Scientist: The target is a helix-hairpin-helix protein from Bacteria, possibly one domain of it, with this sequence: MTESNAAQTGEGFPKTGAPALRALLGAGYTELSQLTSVSEKELAKLHGMGPKALRILREALAERGLTFAEK
The starting binder, a minibinder, is: PSIESIEAKIYERIKDEKARRLAIKIVRAVKQLEGELSERELENMVRNAFKRAKFKDKREAERDMREVLELAIELLKAQ

Structure prediction before any mutation:
Amino acid sequence: MTESNAAQTGEGFPKTGAPALRALLGAGYTELSQLTSVSEKELAKLHGMGPKALRILREALAERGLTFAEK
Amino acid sequence: PSIESIEAKIYERIKDEKARRLAIKIVRAVKQLEGELSERELENMVRNAFKRAKFKDKREAERDMREVLELAIELLKAQ
Repeated sequence: MTESNAAQTGEGFPKTGAPALRALLGAGYTELSQLTSVSEKELAKLHGMGPKALRILREALAERGLTFAEK
Repeated sequence: PSIESIEAKIYERIKDEKARRLAIKIVRAVKQLEGELSERELENMVRNAFKRAKFKDKREAERDMREVLELAIELLKAQ
């Protein structure tokens, strides 16, 4: 909720909690815009990537006019 | 060392602009994790990030990646 600055400060991801951030980074993703090339289904397979984190990422993408890939 | 001092070292040691931008993103992510990361996990993160970026000059990218890893570890240990 109070974490809008994380997305705007150049970190590349909104605050999703450490497990989800670690999962994204472990897969080699370093910024939100890269997630348009991967489906939500594929991201959900990563350990630590729970429903709340996925919702936060989806909303952050939408704020930028972006979406996860279809498949 | 502060995140700002680490970022300054990135600009000093890495000349390729794409690699600089990637390094900044990595060290900021390390700071956001606040020490909840092992050095082994950090190395994996850095290697995968550089792999996904698909740099053309592989030898330069390898040197840059090692610099990023060194600096990211320095930041990690300061947390």
Every structure and every shift in binding discussed here is computed, not measured. The first variant is L33F + R52Y, made on the starting design, which serves as the template until something beats it. In the template, the binder's L33, on helix 2, packs against the target's A18 and L21. The binder's R52, on helix 3, hydrogen-bonds to the backbone of the target's A27 and lies against Y29. For this variant, indicate the direction of any change in binding to the target.

Colleague: Predicted binding deteriorates, and by a large margin, so the template stays as it is. The model can't place this complex with confidence, which leaves no new contacts to read. Both mutations bring in bulky aromatic rings, and R52Y also removes a positive charge. Either could be the problem, and the pair alone can't say which.

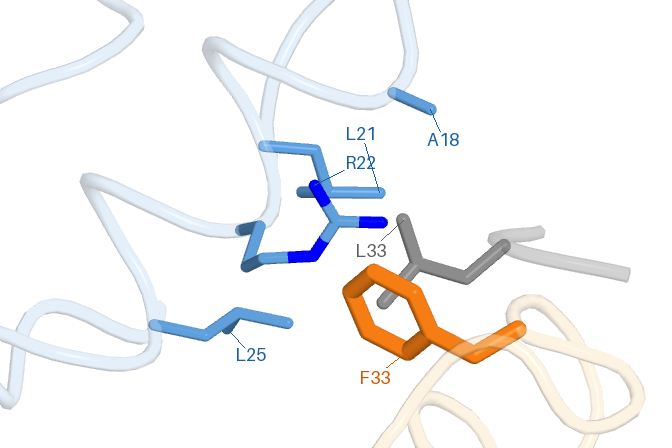
L33F in close-up, with the old side chain in gray, the new one in orange and the target's A18, L21, R22 and L25 in blue. Only one of the repeated predictions is pictured each time, with dashes for its possible hydrogen bonds; some don't hold up in repeat predictions, and the text doesn't count them.

Scientist: Next is A49G. A49 is on the binder's helix 3, and its small side chain only grazes the target's G28 and T30. What verdict would you give A49G for binding the target?

Colleague: Neutral; predicted binding is flat, and the template is unchanged. G49 still brushes G28 but no longer reaches T30. The likely reason is that alanine was contributing very little here, so trimming it away costs little.

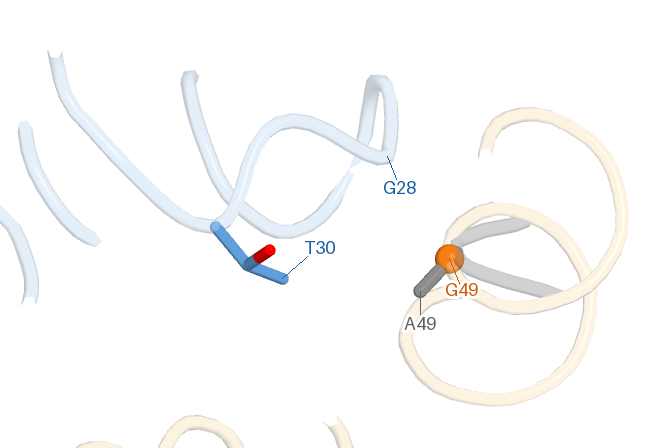
A49G in close-up, beside the target's G28 and T30.

Scientist: Now A29G. A29 is on helix 2 of the binder, where its methyl group packs on the target's L25. Does A29G confer improved recognition of the target?

Colleague: Yes, recognition is predicted to improve, by a plain margin, and A29G is carried into the template. G29 itself makes only faint contact with L21 and L25, while the binder's L33 now also packs on the target's R22. Perhaps the smaller residue lets its neighbours settle better, but the contacts don't settle the question.

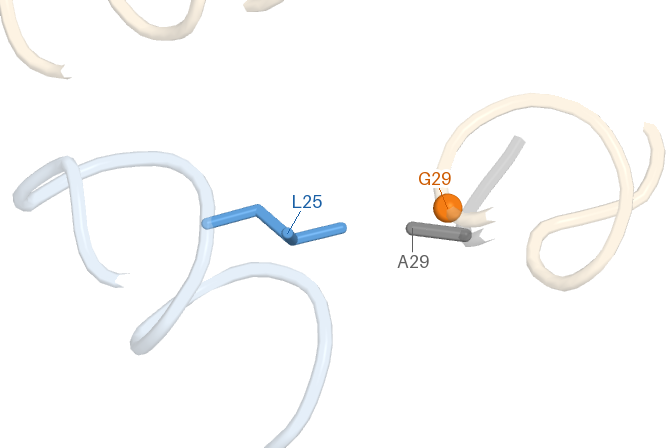
A29G in close-up, next to the target's L25.

Scientist: On that new template, take E60M. E60 is on the binder's helix 4 and has no steady contact with the target. In terms of binding, is the E60M variant an improvement or a regression over the running best?

Colleague: Neither; it is predicted to perform on par, and the template stays put. M60 has no steady contact with the target either. The mutation swaps a charged side chain for a hydrophobic one, but probably too far from the target for that to matter.

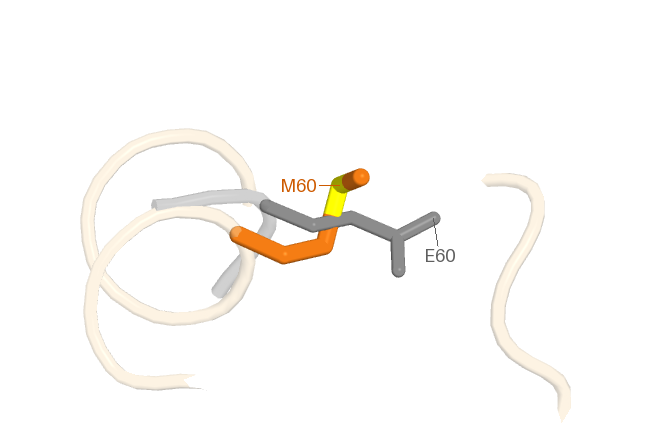
E60M in close-up, with no target residue near enough to be drawn.

Scientist: Then I24Y. I24 is on helix 2 of the binder, and it just skims the target's E11. Which direction does the affinity for the target move with I24Y?

Colleague: Nowhere, according to the prediction; it stays put, and so does the template. Y24 has no steady contact with the target. The larger aromatic side chain finds nothing to hold, and the isoleucine it replaces had little to lose.

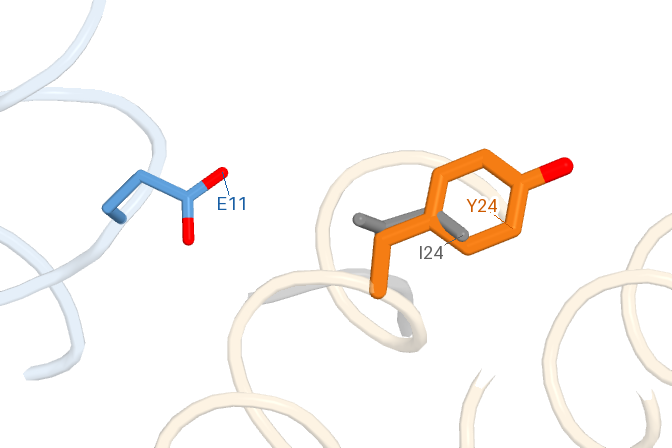
I24Y in close-up, near the target's E11.

Scientist: Back to position 52, this time with R52E by itself. The template's arginine still hydrogen-bonds to the backbone of the target's A27 and packs on Y29. Real talk, is R52E bad news for binding?

Colleague: Yes, predicted binding suffers badly, and the template is kept. Again the model gives no trustworthy placement, so there are no new contacts to compare. Glutamate reverses the charge and is shorter than arginine, so it probably can't stand in for it.

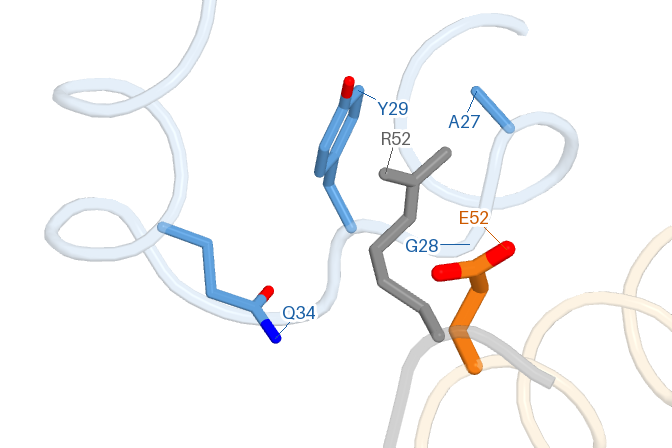
R52E in close-up, with the target's A27, G28, Y29 and Q34.

Scientist: What about R52Q, which drops the charge at the same helix 3 position without reversing it? The contacts at stake are the same: the hydrogen bond to A27's backbone and the packing on Y29. For the R52Q variant, indicate the direction of any change in binding to the target.

Colleague: Binding is predicted to deteriorate plainly, though less than with R52E. The template holds. Q52 still packs on the target's Y29, and on G28 too, but the hydrogen bond to A27 is gone. That suggests packing alone doesn't replace what the longer, positively charged arginine offers.

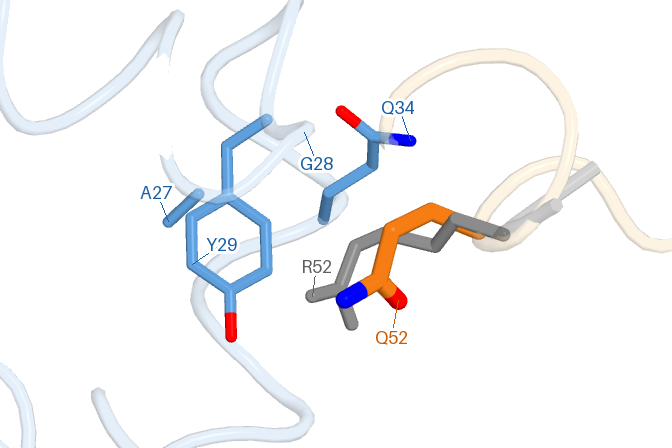
R52Q in close-up, with the target's A27, G28, Y29 and Q34.

Scientist: Now the loop after helix 2, with E36S. E36 uses its backbone to hydrogen-bond to the target's R22, and its side chain forms a salt bridge with that same arginine. What verdict would you give E36S for binding the target?

Colleague: Neutral; predicted binding is flat, and the template doesn't change. S36 hardly meets R22, so both the salt bridge and the hydrogen bond are lost. Elsewhere, the binder's R52 gains packing on G28, which may offset some of that. The salt bridge looks dispensable in this setting.

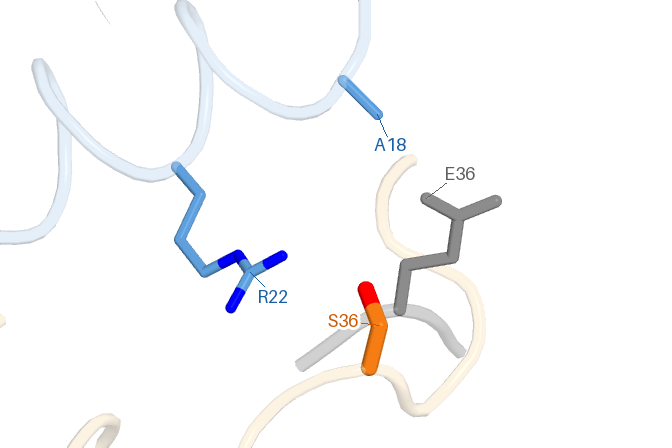
E36S in close-up, by the target's A18 and R22.

Scientist: Next, Q32E + N48D. The binder's Q32, on helix 2, packs on the target's L21. The binder's N48, on helix 3, hydrogen-bonds to the backbone of G26. Does this pair confer improved recognition of the target?

Colleague: No, recognition is predicted to worsen severely, and the template stands. The model finds no placement it can trust. Each mutation turns a neutral amide into a negatively charged acid, and that may be poorly tolerated at one site or both. The pair doesn't separate them.

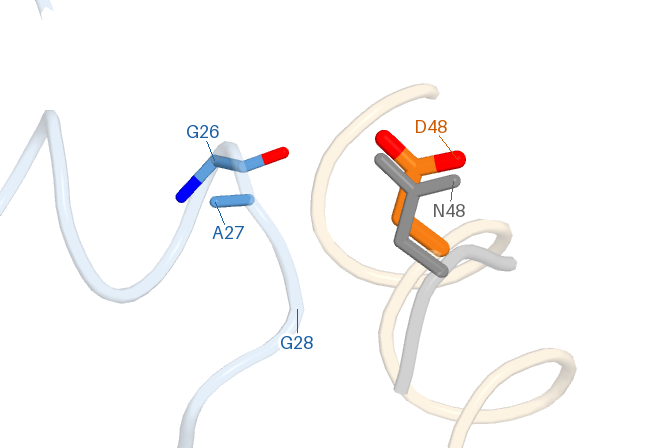
N48D in close-up, with the target's G26, A27 and G28.

Scientist: Then K25A, on helix 2. K25 packs on the target's E11, T30 and E31, and forms a salt bridge with E31. In terms of binding, is the K25A variant an improvement or a regression over the running best?

Colleague: A regression, by a plain predicted margin, so the template remains. A25 keeps only packing on T30, and the whole binder shifts. N48 and R52 pack on G26 and A27, but N48's hydrogen bond to G26 and R52's packing on Y29 disappear. Alanine has no polar group to offer the target, which probably hurts.

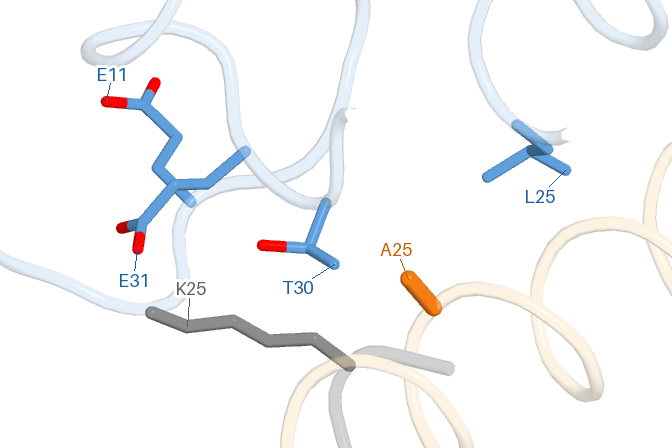
K25A in close-up, with the target's E11, L25, T30 and E31.

Scientist: Now N48D alone, without the change at Q32. The template's N48 hydrogen-bonds to the backbone of the target's G26. Which direction does the affinity for the target move with N48D?

Colleague: Downward, and steeply, in the prediction; the template is retained. There is no confident placement here either. So N48D is enough to spoil the prediction by itself, while Q32E's own effect stays unknown. The added negative charge is the likely culprit.

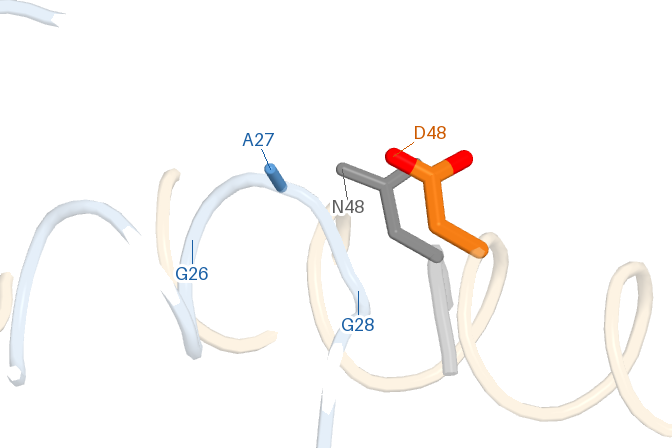
N48D in close-up, with the target's G26, A27 and G28.

Scientist: Consider L33M + E36K. L33 packs on the target's A18, L21 and R22, while E36 holds R22 through a backbone hydrogen bond and a salt bridge. Real talk, is L33M + E36K bad news for binding?

Colleague: No, good news: predicted binding rises by a plain margin, and both mutations enter the template. M33 keeps all three of leucine's contacts and adds L25. K36 keeps the backbone hydrogen bond to R22 but loses the salt bridge, since both side chains are now positive. Methionine's longer, flexible side chain may help, but the two mutations came together, so neither gets sole credit.

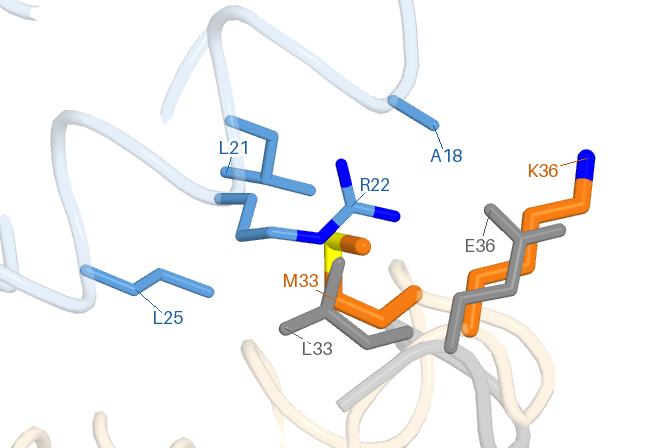
L33M + E36K in close-up, with the target's A18, L21, R22 and L25.

Scientist: From that template, N48S. N48 still hydrogen-bonds to the backbone of the target's G26. For the N48S variant, indicate the direction of any change in binding to the target.

Colleague: Predicted binding deteriorates plainly, and the template isn't replaced. S48 still makes the hydrogen bond to G26's backbone, so the listed contacts don't explain the loss. Serine is smaller than asparagine, and a poorer fit is one possibility.

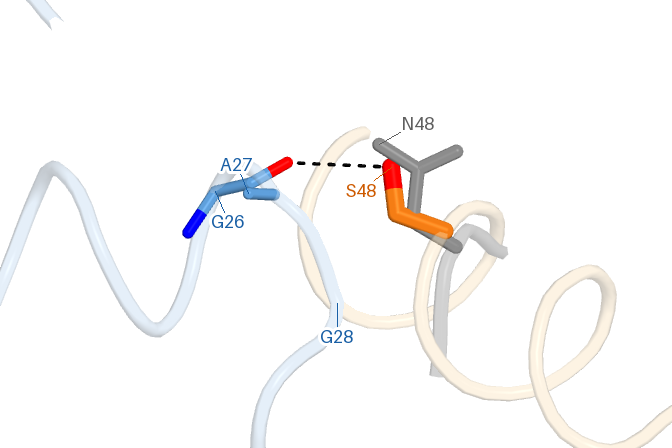
N48S in close-up, with the target's G26, A27 and G28.

Scientist: Position 25 again, now as K25N. In this template K25 packs on the target's E31 and forms a salt bridge with it. What verdict would you give K25N for binding the target?

Colleague: Favourable; predicted binding goes up by a large margin, and K25N joins the template. N25 hydrogen-bonds to the backbones of G10 and T30 and packs on T30. The binder's R21 now packs on T9 and G10 and takes over the salt bridge with E31. Some packing is lost, L22 on T30 and M33 on A18 and L25. Asparagine probably works where alanine didn't because it is small yet still polar.

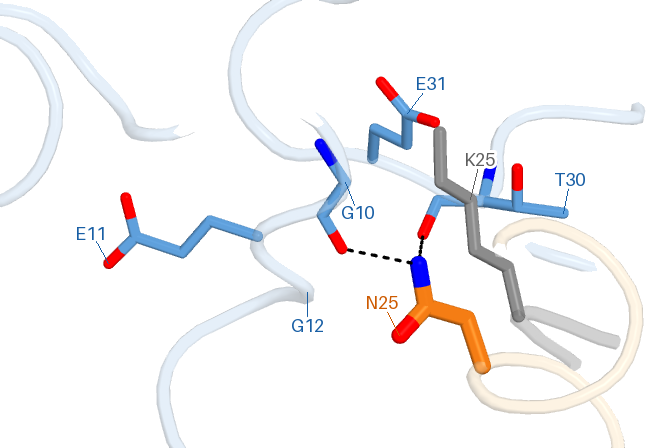
K25N in close-up, with the target's G10, E11, G12, T30 and E31.

Scientist: On to A49S. A49 still only skims the target's G28 and T30. Does A49S confer improved recognition of the target?

Colleague: No; recognition is predicted to be unaffected, and the template carries on. S49 makes equally light contact with G28 and T30, and just reaches L25. Serine is nearly as small as alanine, so it probably fits without gaining much.

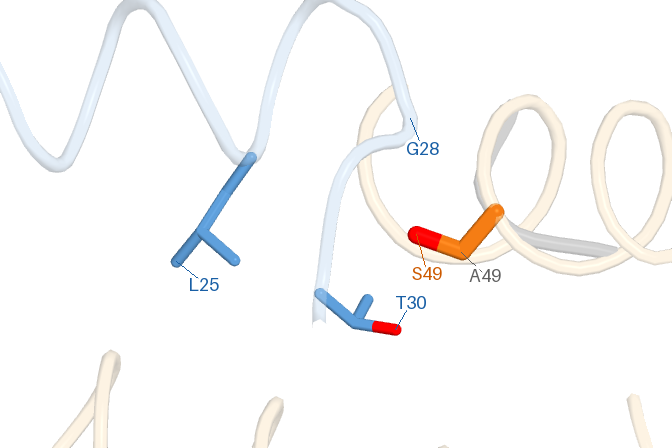
A49S in close-up, with the target's L25, G28 and T30.

Scientist: And a much larger side chain there, A49M? The starting point is the same light touch on G28 and T30. In terms of binding, is the A49M variant an improvement or a regression over the running best?

Colleague: A regression, and a large one in the prediction, so the template keeps its alanine. M49 does pack on the target's L25 and T30, but the binder's I26 loses its packing on T30. Methionine is probably too big for this spot, so extra contact doesn't mean a better fit.

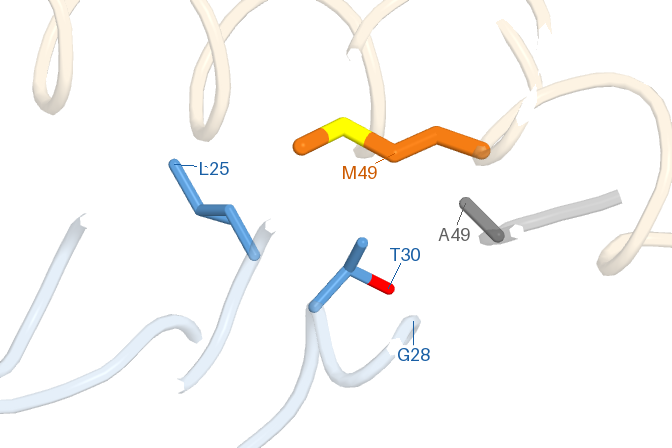
A49M in close-up, with the target's L25, G28 and T30.

Scientist: That makes I26D interesting. I26 is on helix 2 of the binder and packs on the target's T30. Which direction does the affinity for the target move with I26D?

Colleague: Downward, by a large predicted margin; the template stays. D26 scarcely meets T30, and the binder shifts. R21's packing on G10, N25's hydrogen bond to G10 and M45's packing on R22 all go. A charged side chain is likely a poor substitute for a hydrophobic one here.

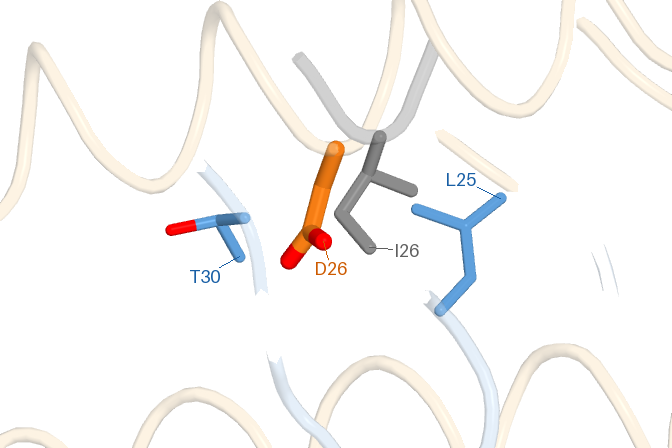
I26D in close-up, with the target's L25 and T30.

Scientist: Now M45I, on helix 3. M45 packs on the target's R22 and L25. Real talk, is M45I bad news for binding?

Colleague: No, it's neutral news: predicted binding holds level, and the template is unchanged. I45 keeps L25 but lets go of R22, while M33 regains packing on A18. Both side chains are hydrophobic, which is probably what counts here.

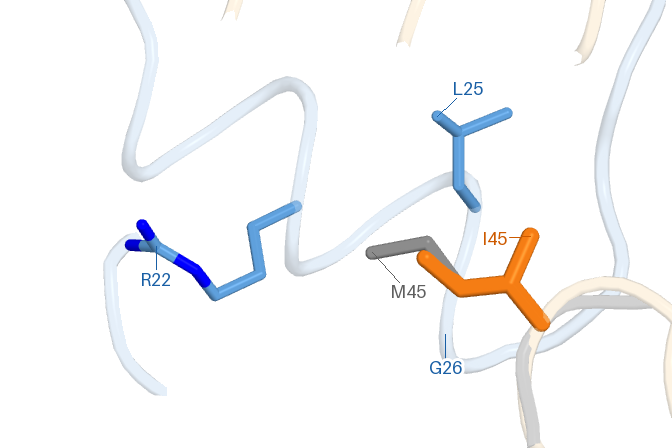
M45I in close-up, with the target's R22, L25 and G26.

Scientist: So which design comes out on top overall?

Colleague: The template carrying K25N, A29G, L33M and E36K. It is predicted to bind far better than the starting design, and its modelled interface is confident. Its sequence is: PSIESIEAKIYERIKDEKARRLAINIVRGVKQMEGKLSERELENMVRNAFKRAKFKDKREAERDMREVLELAIELLKAQ

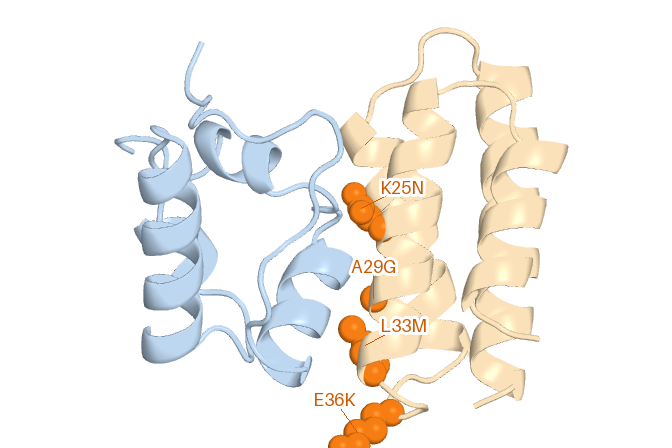
The whole final complex, with the target in pale blue, the binder in pale orange and the side chains that differ from the start as orange spheres.

Scientist: What does this target want from a binder, then?

Colleague: On helix 2, the predictions favor a small, neutral, polar asparagine at 25, reaching the backbones of G10 and T30, with R21 beside it pairing with E31. Position 26 should stay hydrophobic against T30, and glycine is preferred to alanine at 29. Methionine at 33 suits the patch around L21 and R22, though it was only tested together with E36K. At 36, a salt bridge to R22 seems unnecessary: serine matches glutamate, and lysine belongs to a favored pair.

On helix 3, keep asparagine at 48 by G26 and arginine at 52 by A27 and Y29, since every replacement tried there is predicted to hurt, though R52Y was only tried alongside L33F. Position 45 accepts methionine or isoleucine, and 49 should stay small.

Avoid acids at 26, 48 and 52, and bulk at 49. Q32 and R21 make useful-looking contacts, but neither was tested alone. Positions 24 and 60 matter little in the changes tried. All of this is what the predictions favor; whether any of these designs really binds is still unknown.